# Shaping a nanobody against a ribonuclease P protein

The target is the protein component of ribonuclease P from an unclassified Saccharibacteria bacterium. The site spans helices and strands, mixing positively charged side chains with aromatic and aliphatic ones.

Target sequence: MIASAHRFRGLGSLRYVYKNGRTVRGRHLSLKHINNTHRQSFRCAVVVSKRVNKSAVVRNRLRRRIYELVRLQSDQIKEPQDMVFTVFDERLSAGSAESLQKEISSLLLRAGITDKVKPVKNVMIEQQEK

Starting nanobody: QVQLQESGGGLEQPGGSLRLSCATSGVIKDPFFMGWYRQAPGKQRELVATFTNDGDIYYADFVEGRFTISRDNAKNTVYLQMNGLRPEDTAVYYCHAKEIDFRRLTLTDYWGQGTQVTVSS

Computed backbone of the complex, before any changes:
């Protein structure tokens, strides 16, 4: 479950980002984004084409997975960003988990939302000595 | 209700040209893609050319600069200018649109009935 601070409220805010945001296009999905100076944190929505998979269950699983990939980079998202991802290429369902992670990180970097791909390794060294 | 109507298909010789048109009735409120697919006998339907939601244009690799997509927003019409036609371009060409359904967070597809393009060998 995504925290309410990161969810869009109402259709108007989603449509606004879609119509007014900058676009960064990847191989299987695109990102529309806009800096929202009225907020303290980012928002993220994921639109998934029925051609990717006709099962709503599968599409919802993909939405949650993309949300998680963005959330894992949340410490690099310093400016309040409203983000709408649109998954339009049916070949995405054949891709690997690592391929999706790379594409999401690339979109965020190319959008200027993050500064660099963050390795996940370093934080754990300080937490534990055993 | 949104409806797409193609026209302009026909029979041509190799190297010839055709201009396909697609008229849209109804309103596509939140357009994502608007363009053309084709389906040759025994093959899967494939993207030819499309306008994206930010106004960019995508062409499939097999187009090789021979086709040009354009539109007239005042007429709600999208065109495909097809030059340098080859026998392998023989297919039914479909007008296609995708619309964003923000309530369901999905894309809705609209299809025309198709127009036949035949390039004689």
């Amino acid at each position: 479950m995504i925290a309410s601070a990161h969810r869009f409220r109402g259709l108007g805010s989603l449509r606004y980002v879609y119509k007014n945001g900058r676009t960064v296009r990847g191989r299987h999905l695109s990102l529309k984004h806009i800096n929202n100076t009225h907020r303290q944190s980012f928002r993220c929505a994921v639109v998934v084409s029925k051609r990717v998979n006709k099962s709503a269950v599968v599409r919802n699983r993909l939405r949650r997975r993309i949300y998680e990939l963005v959330r894992l980079q949340s410490d690099q998202i310093k400016e309040p960003q409203d983000m709408v991802f649109t998954v339009f290429d049916e070949r995405l369902s054949a891709g690997s988990a690592e391929s999706l992670q790379k594409e999401i990180s690339s979109l965020l970097l190319r959008a200027g939302i993050t500064d660099k791909v963050k390795p996940v390794k370093n934080v754990m060294i300080e937490q534990q000595e055993k | 209700q949104v409806q797409l109507q193609e026209s302009g298909g026909g029979l041509e010789q190799p190297g010839g040209s055709l201009r396909l048109s697609c008229a849209t009735s109804g309103v596509i409120k939140d357009p994502f893609f608007m363009g053309w697919y084709r389906q040759a006998p025994g093959k899967q339907r494939e993207l030819v050319a499309t306008f994206t939601n930010d106004g960019d244009i995508y062409y499939a690799d097999f187009v090789e600069g021979r086709f040009t997509i354009s539109r007239d927003n005042a007429k709600n019409t999208v065109y495909l200018q097809m030059n340098g036609l080859r026998p392998e371009d023989t297919a039914v060409y479909y007008c296609h649109a995708k619309e964003i359904d923000f309530r369901r967070l999905t894309l809705t597809d609209y299809w025309g009935q198709g127009t036949q393009v035949t390039v004689s060998s």

Numbering is sequential along each chain, not by an antibody scheme. Each step makes two substitutions in the parent, the best nanobody so far; the residues they touch belong to the target. All structures and effects here are computed by a model: plausible, but untested.

## Step 1

In CDR1, D30 packs and forms a salt bridge with R15; in CDR3, D109 grazes R51. What do D30→E and D109→Y do?

The predicted effect is strongly negative, with no reliable pose. Glutamate keeps the charge but may overreach, while tyrosine removes an acid near arginine.

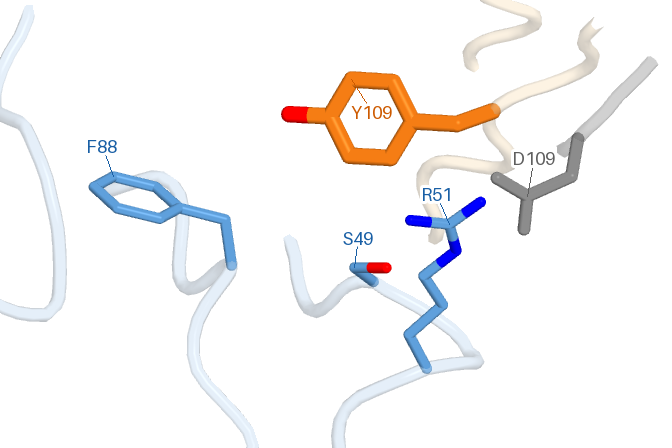
D109→Y near target S49, R51 and F88, with the old side chain gray, the new one orange and target residues blue. Dashes in these pictures mark polar contacts in a single prediction; only those that persist from model to model count as bonds in the text.

## Step 2

F32 in CDR1 lies against Y18, T86 and F88, and F102 in CDR3 against L14, R15 and Y18. How do F32→Q and F102→M fare?

Their predicted effect is strongly negative. The model cannot place the nanobody confidently, perhaps because both rings flanking target Y18 become flexible chains.

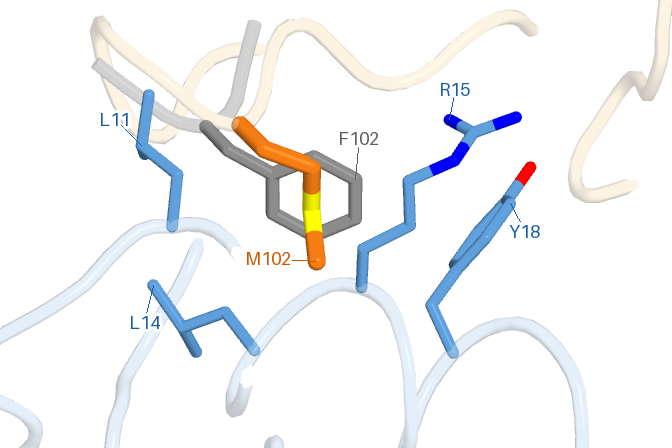
F102→M beside target L11, L14, R15 and Y18.

## Step 3

The backbone of P31 hydrogen-bonds to Y18. L105 packs against V47 and R63, its backbone bonding to V48 and R63. What follows from P31→D and L105→G?

The predicted effect is negative. In a different pose, D31 pairs with target K32 and G105 has no lasting contact. Glycine probably sacrifices both packing and loop stiffness.

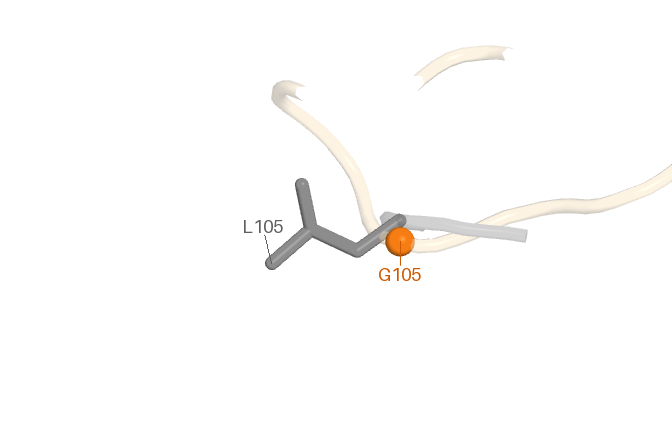
L105→G, with the old binder laid onto the new pose.

## Step 4

N53 in CDR2 rests on Y18 and hydrogen-bonds to it and R25; F102 covers L14, R15 and Y18. What about N53→I with F102→P?

Here the prediction is negative. The nanobody sits differently, with I53 on V47 and P102 on S49. Isoleucine cannot supply those hydrogen bonds, and proline may reshape CDR3.

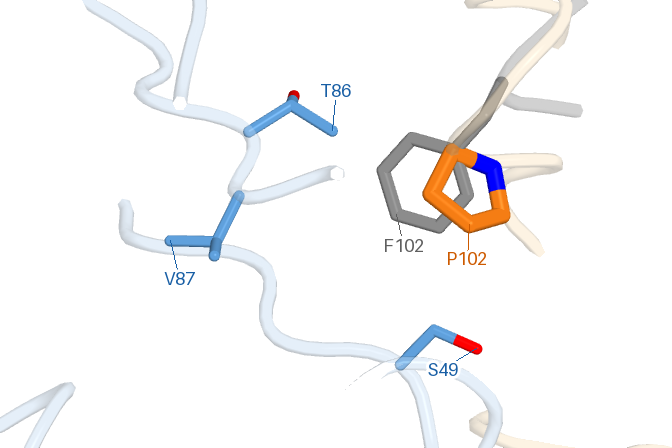
F102→P near target S49, T86 and V87, with the old binder laid onto the new pose.

## Step 5

D30 pairs with R15, and T52 in CDR2 leans on R25. What comes of D30→T and T52→N?

A negative effect is predicted. T30 packs on Y18 instead, and N52 only brushes R25. The lost salt bridge and looser packing could each contribute.

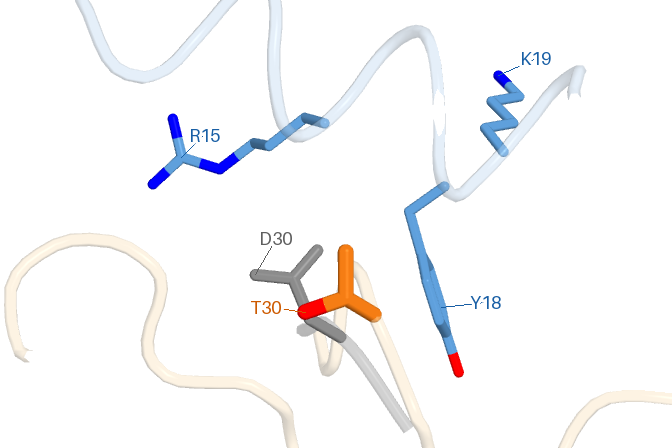
D30→T near target R15, Y18 and K19.

## Step 6

F32 contacts Y18, T86 and F88, while D54 in CDR2 touches T23 and forms a salt bridge with R25. How does the design take F32→E and D54→V?

The predicted effect is sharply negative, leaving no dependable pose. The pair likely puts charge where a ring fits and removes it where it has a partner.

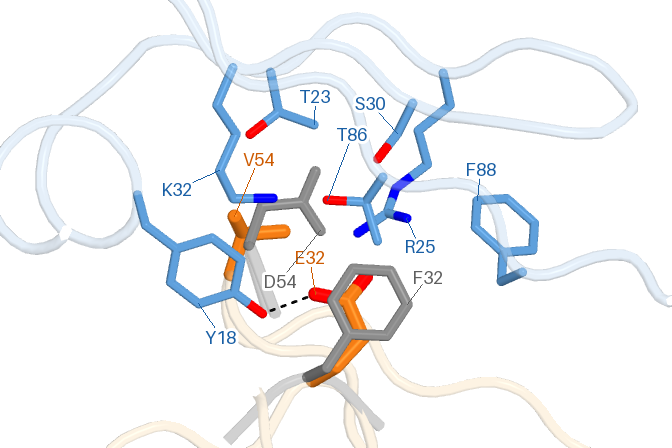
F32→E and D54→V among target Y18, T23, R25, K32, T86 and F88.

## Step 7

F102 sits on L14, R15 and Y18, and the backbone of nearby R104 bonds to R63. What happens with F102→L and R104→F?

The prediction is strongly negative, and placement becomes uncertain. Phenylalanine could retain that backbone bond, so the contacts offer no clear explanation.

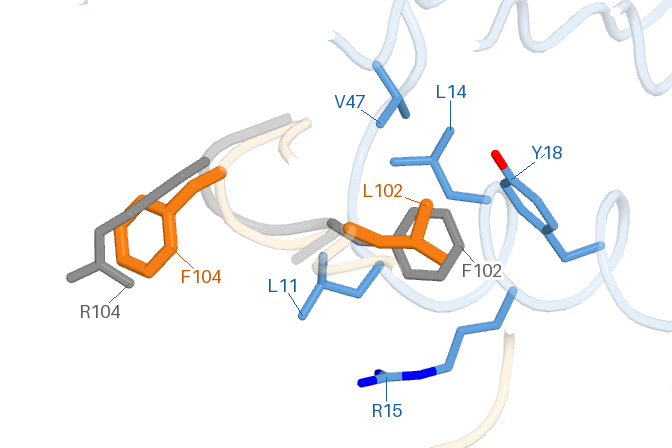
F102→L and R104→F near target L11, L14, R15, Y18 and V47.

## Step 8

K98 in CDR3 lies near the like-charged R51, and F102 meets L14, R15 and Y18. What do K98→I and F102→L bring?

The predicted effect is about neutral, so the parent stays. I98 reaches F88 and L102 keeps all three partners, but binder D30 loses R15, possibly offsetting the relief from repulsion. Leucine is evidently tolerable at 102, casting suspicion on R104→F in step 7.

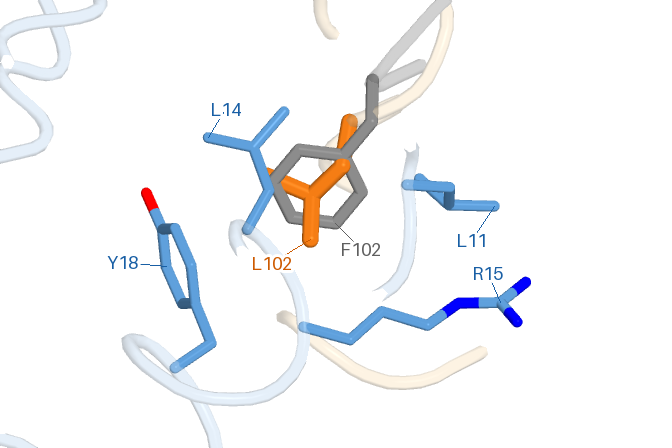
F102→L beside target L11, L14, R15 and Y18.

## Step 9

L107 in CDR3 nestles against V47, S49, T86 and F88; F102 lies on L14, R15 and Y18. How do F102→Y and L107→I compare with the parent?

Their modelled effect is strongly negative, with no trustworthy pose. An added hydroxyl or a branch closer to the backbone may be enough to spoil a snug fit.

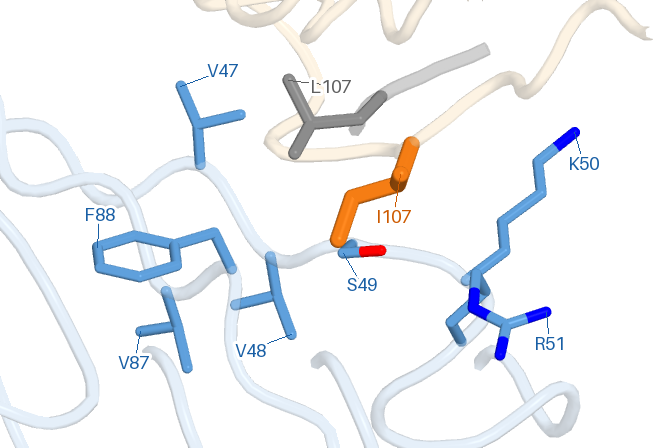
L107→I near target V47, S49 and F88, with the variant laid onto the earlier design's pose.

## Step 10

M34 in CDR1 has no lasting target contact, while F102 touches L14, R15 and Y18. What results from M34→R and F102→L?

The predicted effect is positive, and this becomes the parent. R34 also makes no steady contact, and L102 packs on R15 and Y18. Binder N53 loses its bond to R25. The contacts do not explain the gain, and neither substitution can be credited alone.

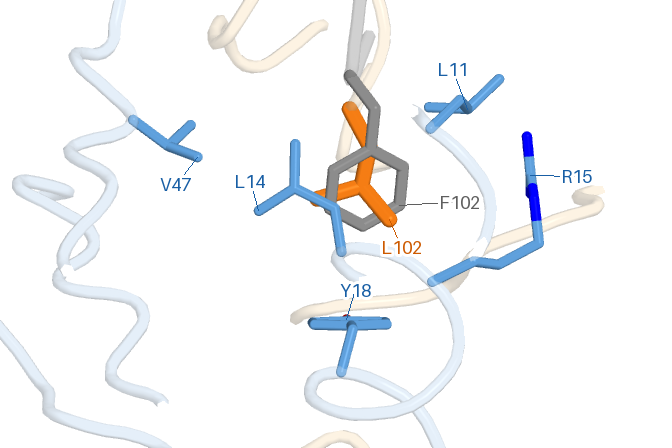
F102→L near target L11, L14, R15, Y18 and V47.

## Step 11

F32 packs against Y18, T86 and F88; L105 covers V47 and bonds through its backbone to V48 and R63. What do F32→V and L105→G do?

The effect is predicted to be negative. The pose shifts, with V32 just grazing Y18 and G105 skimming V47, V48 and S49. Both probably leave too little hydrophobic bulk.

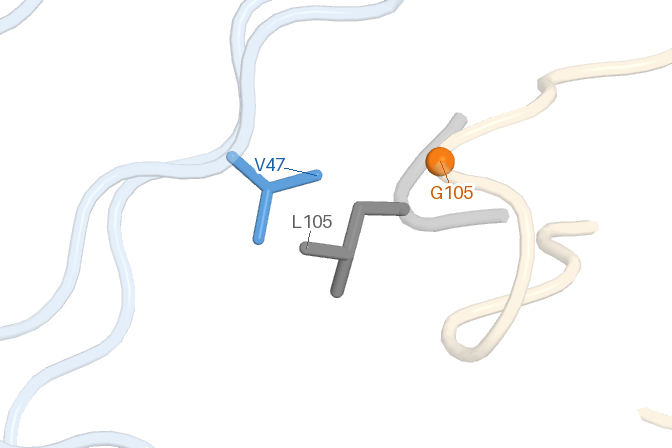
L105→G near target V47, with the old binder laid onto the new pose.

## Step 12

P31 offers a backbone bond to Y18, and L102 rests on R15 and Y18. How do P31→S and L102→F turn out?

The prediction is negative, although S31 keeps the bond and F102 regains L14. Contacts alone do not account for this; proline's rigidity or leucine's shape may matter.

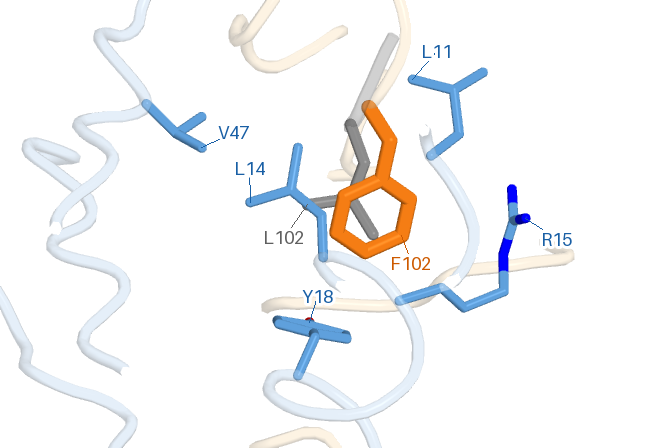
L102→F near target L11, L14, R15, Y18 and V47.

## Step 13

K29 in CDR1 sits near the like-charged R15. In this parent, D54 hydrogen-bonds to T23 and pairs with target K32. What follows from K29→T and D54→Y?

A large negative effect is predicted, and no pose is convincing. As in step 6, losing the acid at 54 is a plausible cause.

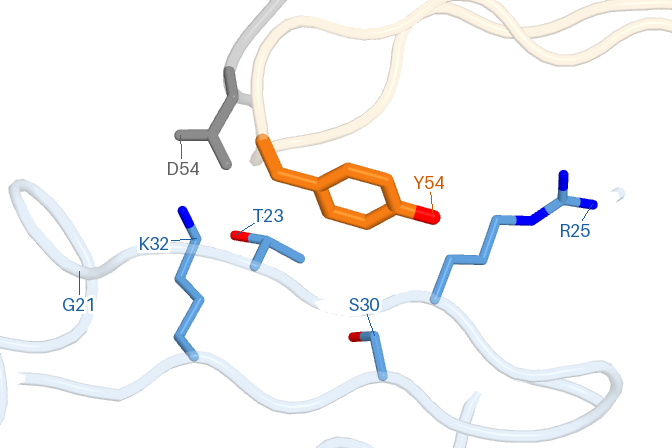
D54→Y near target G21, T23, R25, S30 and K32.

## Step 14

I57 in CDR2 has no regular target partner, and D109 lightly touches R51. What about I57→V with D109→N?

The predicted effect is strongly negative, without a reliable pose. Asparagine keeps the size but drops the charge, so attraction to R51 may matter more than the light contact suggests.

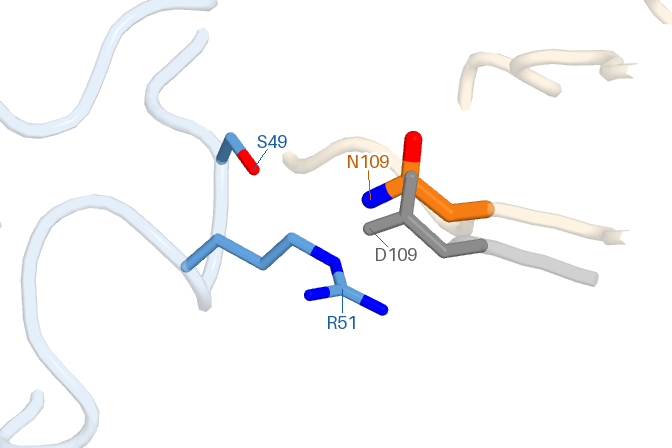
D109→N near target S49 and R51.

## Step 15

D30 forms a salt bridge with R15, while Y58 in CDR2 has no steady contact. What comes of D30→G and Y58→E?

The modelled effect is strongly negative. E58 pairs with R25, but G30 loses its hold, and binder P31's bond and F32's packing with target Y18 disappear. Glycine may loosen CDR1.

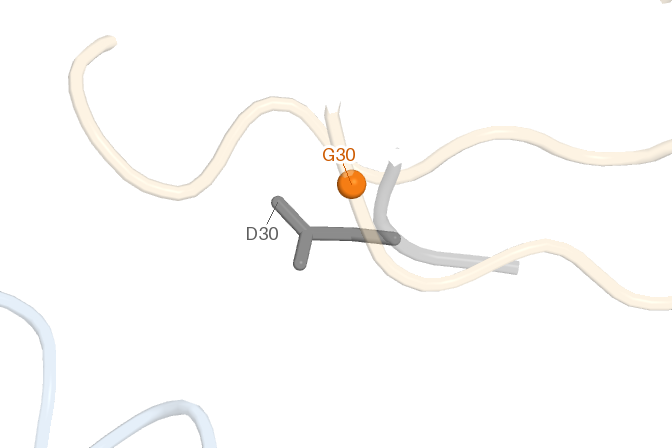
D30→G, with the old binder laid onto the new pose.

## Step 16

Y58 makes no lasting contact, and K98 lies near the positive R51. How do Y58→L and K98→L fare?

The predicted effect is positive, and both are kept. L58 packs along R25 and L98 brushes F88. Binder F32 trades target F88 for K32, and binder F33 gains T23. New packing and reduced repulsion may both help.

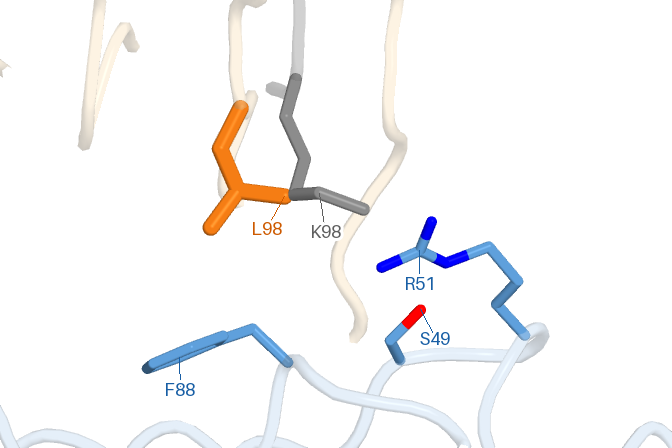
K98→L near target S49, R51 and F88.

## What the target wants

The best design comes from step 16. It carries M34→R, Y58→L, K98→L and F102→L, and is predicted to be far better than the start.

Final nanobody: QVQLQESGGGLEQPGGSLRLSCATSGVIKDPFFRGWYRQAPGKQRELVATFTNDGDILYADFVEGRFTISRDNAKNTVYLQMNGLRPEDTAVYYCHALEIDLRRLTLTDYWGQGTQVTVSS

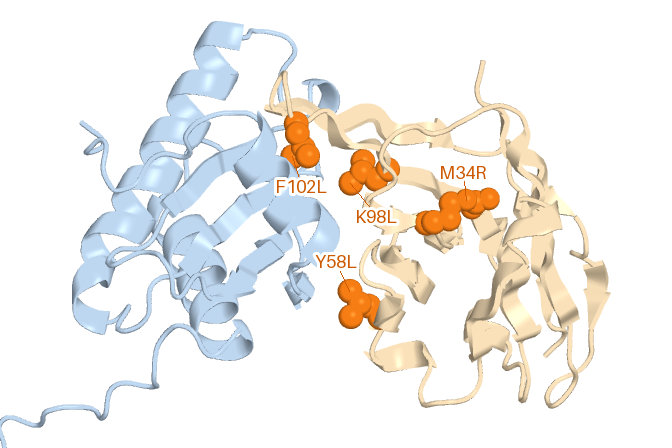
The final complex, with the target pale blue, the binder pale orange and side chains differing from the start as orange spheres.

The predictions favor hydrophobic cover for the middle of the site. Binder F32, I100 and L102 surround target Y18, while binder L105 and L107 cover target V47, and binder F33 and L107 meet target F88. The backbone of binder L105 also bonds to target V48.

Around this core, they favor aspartates at binder positions 30, 54 and 109, facing target R15, K32 and R51, with asparagine at 53 for hydrogen bonds and proline at 31. The favored design has leucine at 58, along target R25, and an uncharged leucine at 98. Its framework joins in too, with Y37 and L47 at target R25, and Q44 and R45 at target R91.

The predictions argue against replacing those aspartates, shrinking binder F32 or L105, or making F32 polar, and a new salt bridge does not guarantee a gain. Because substitutions come in pairs, each single-position preference remains an inference.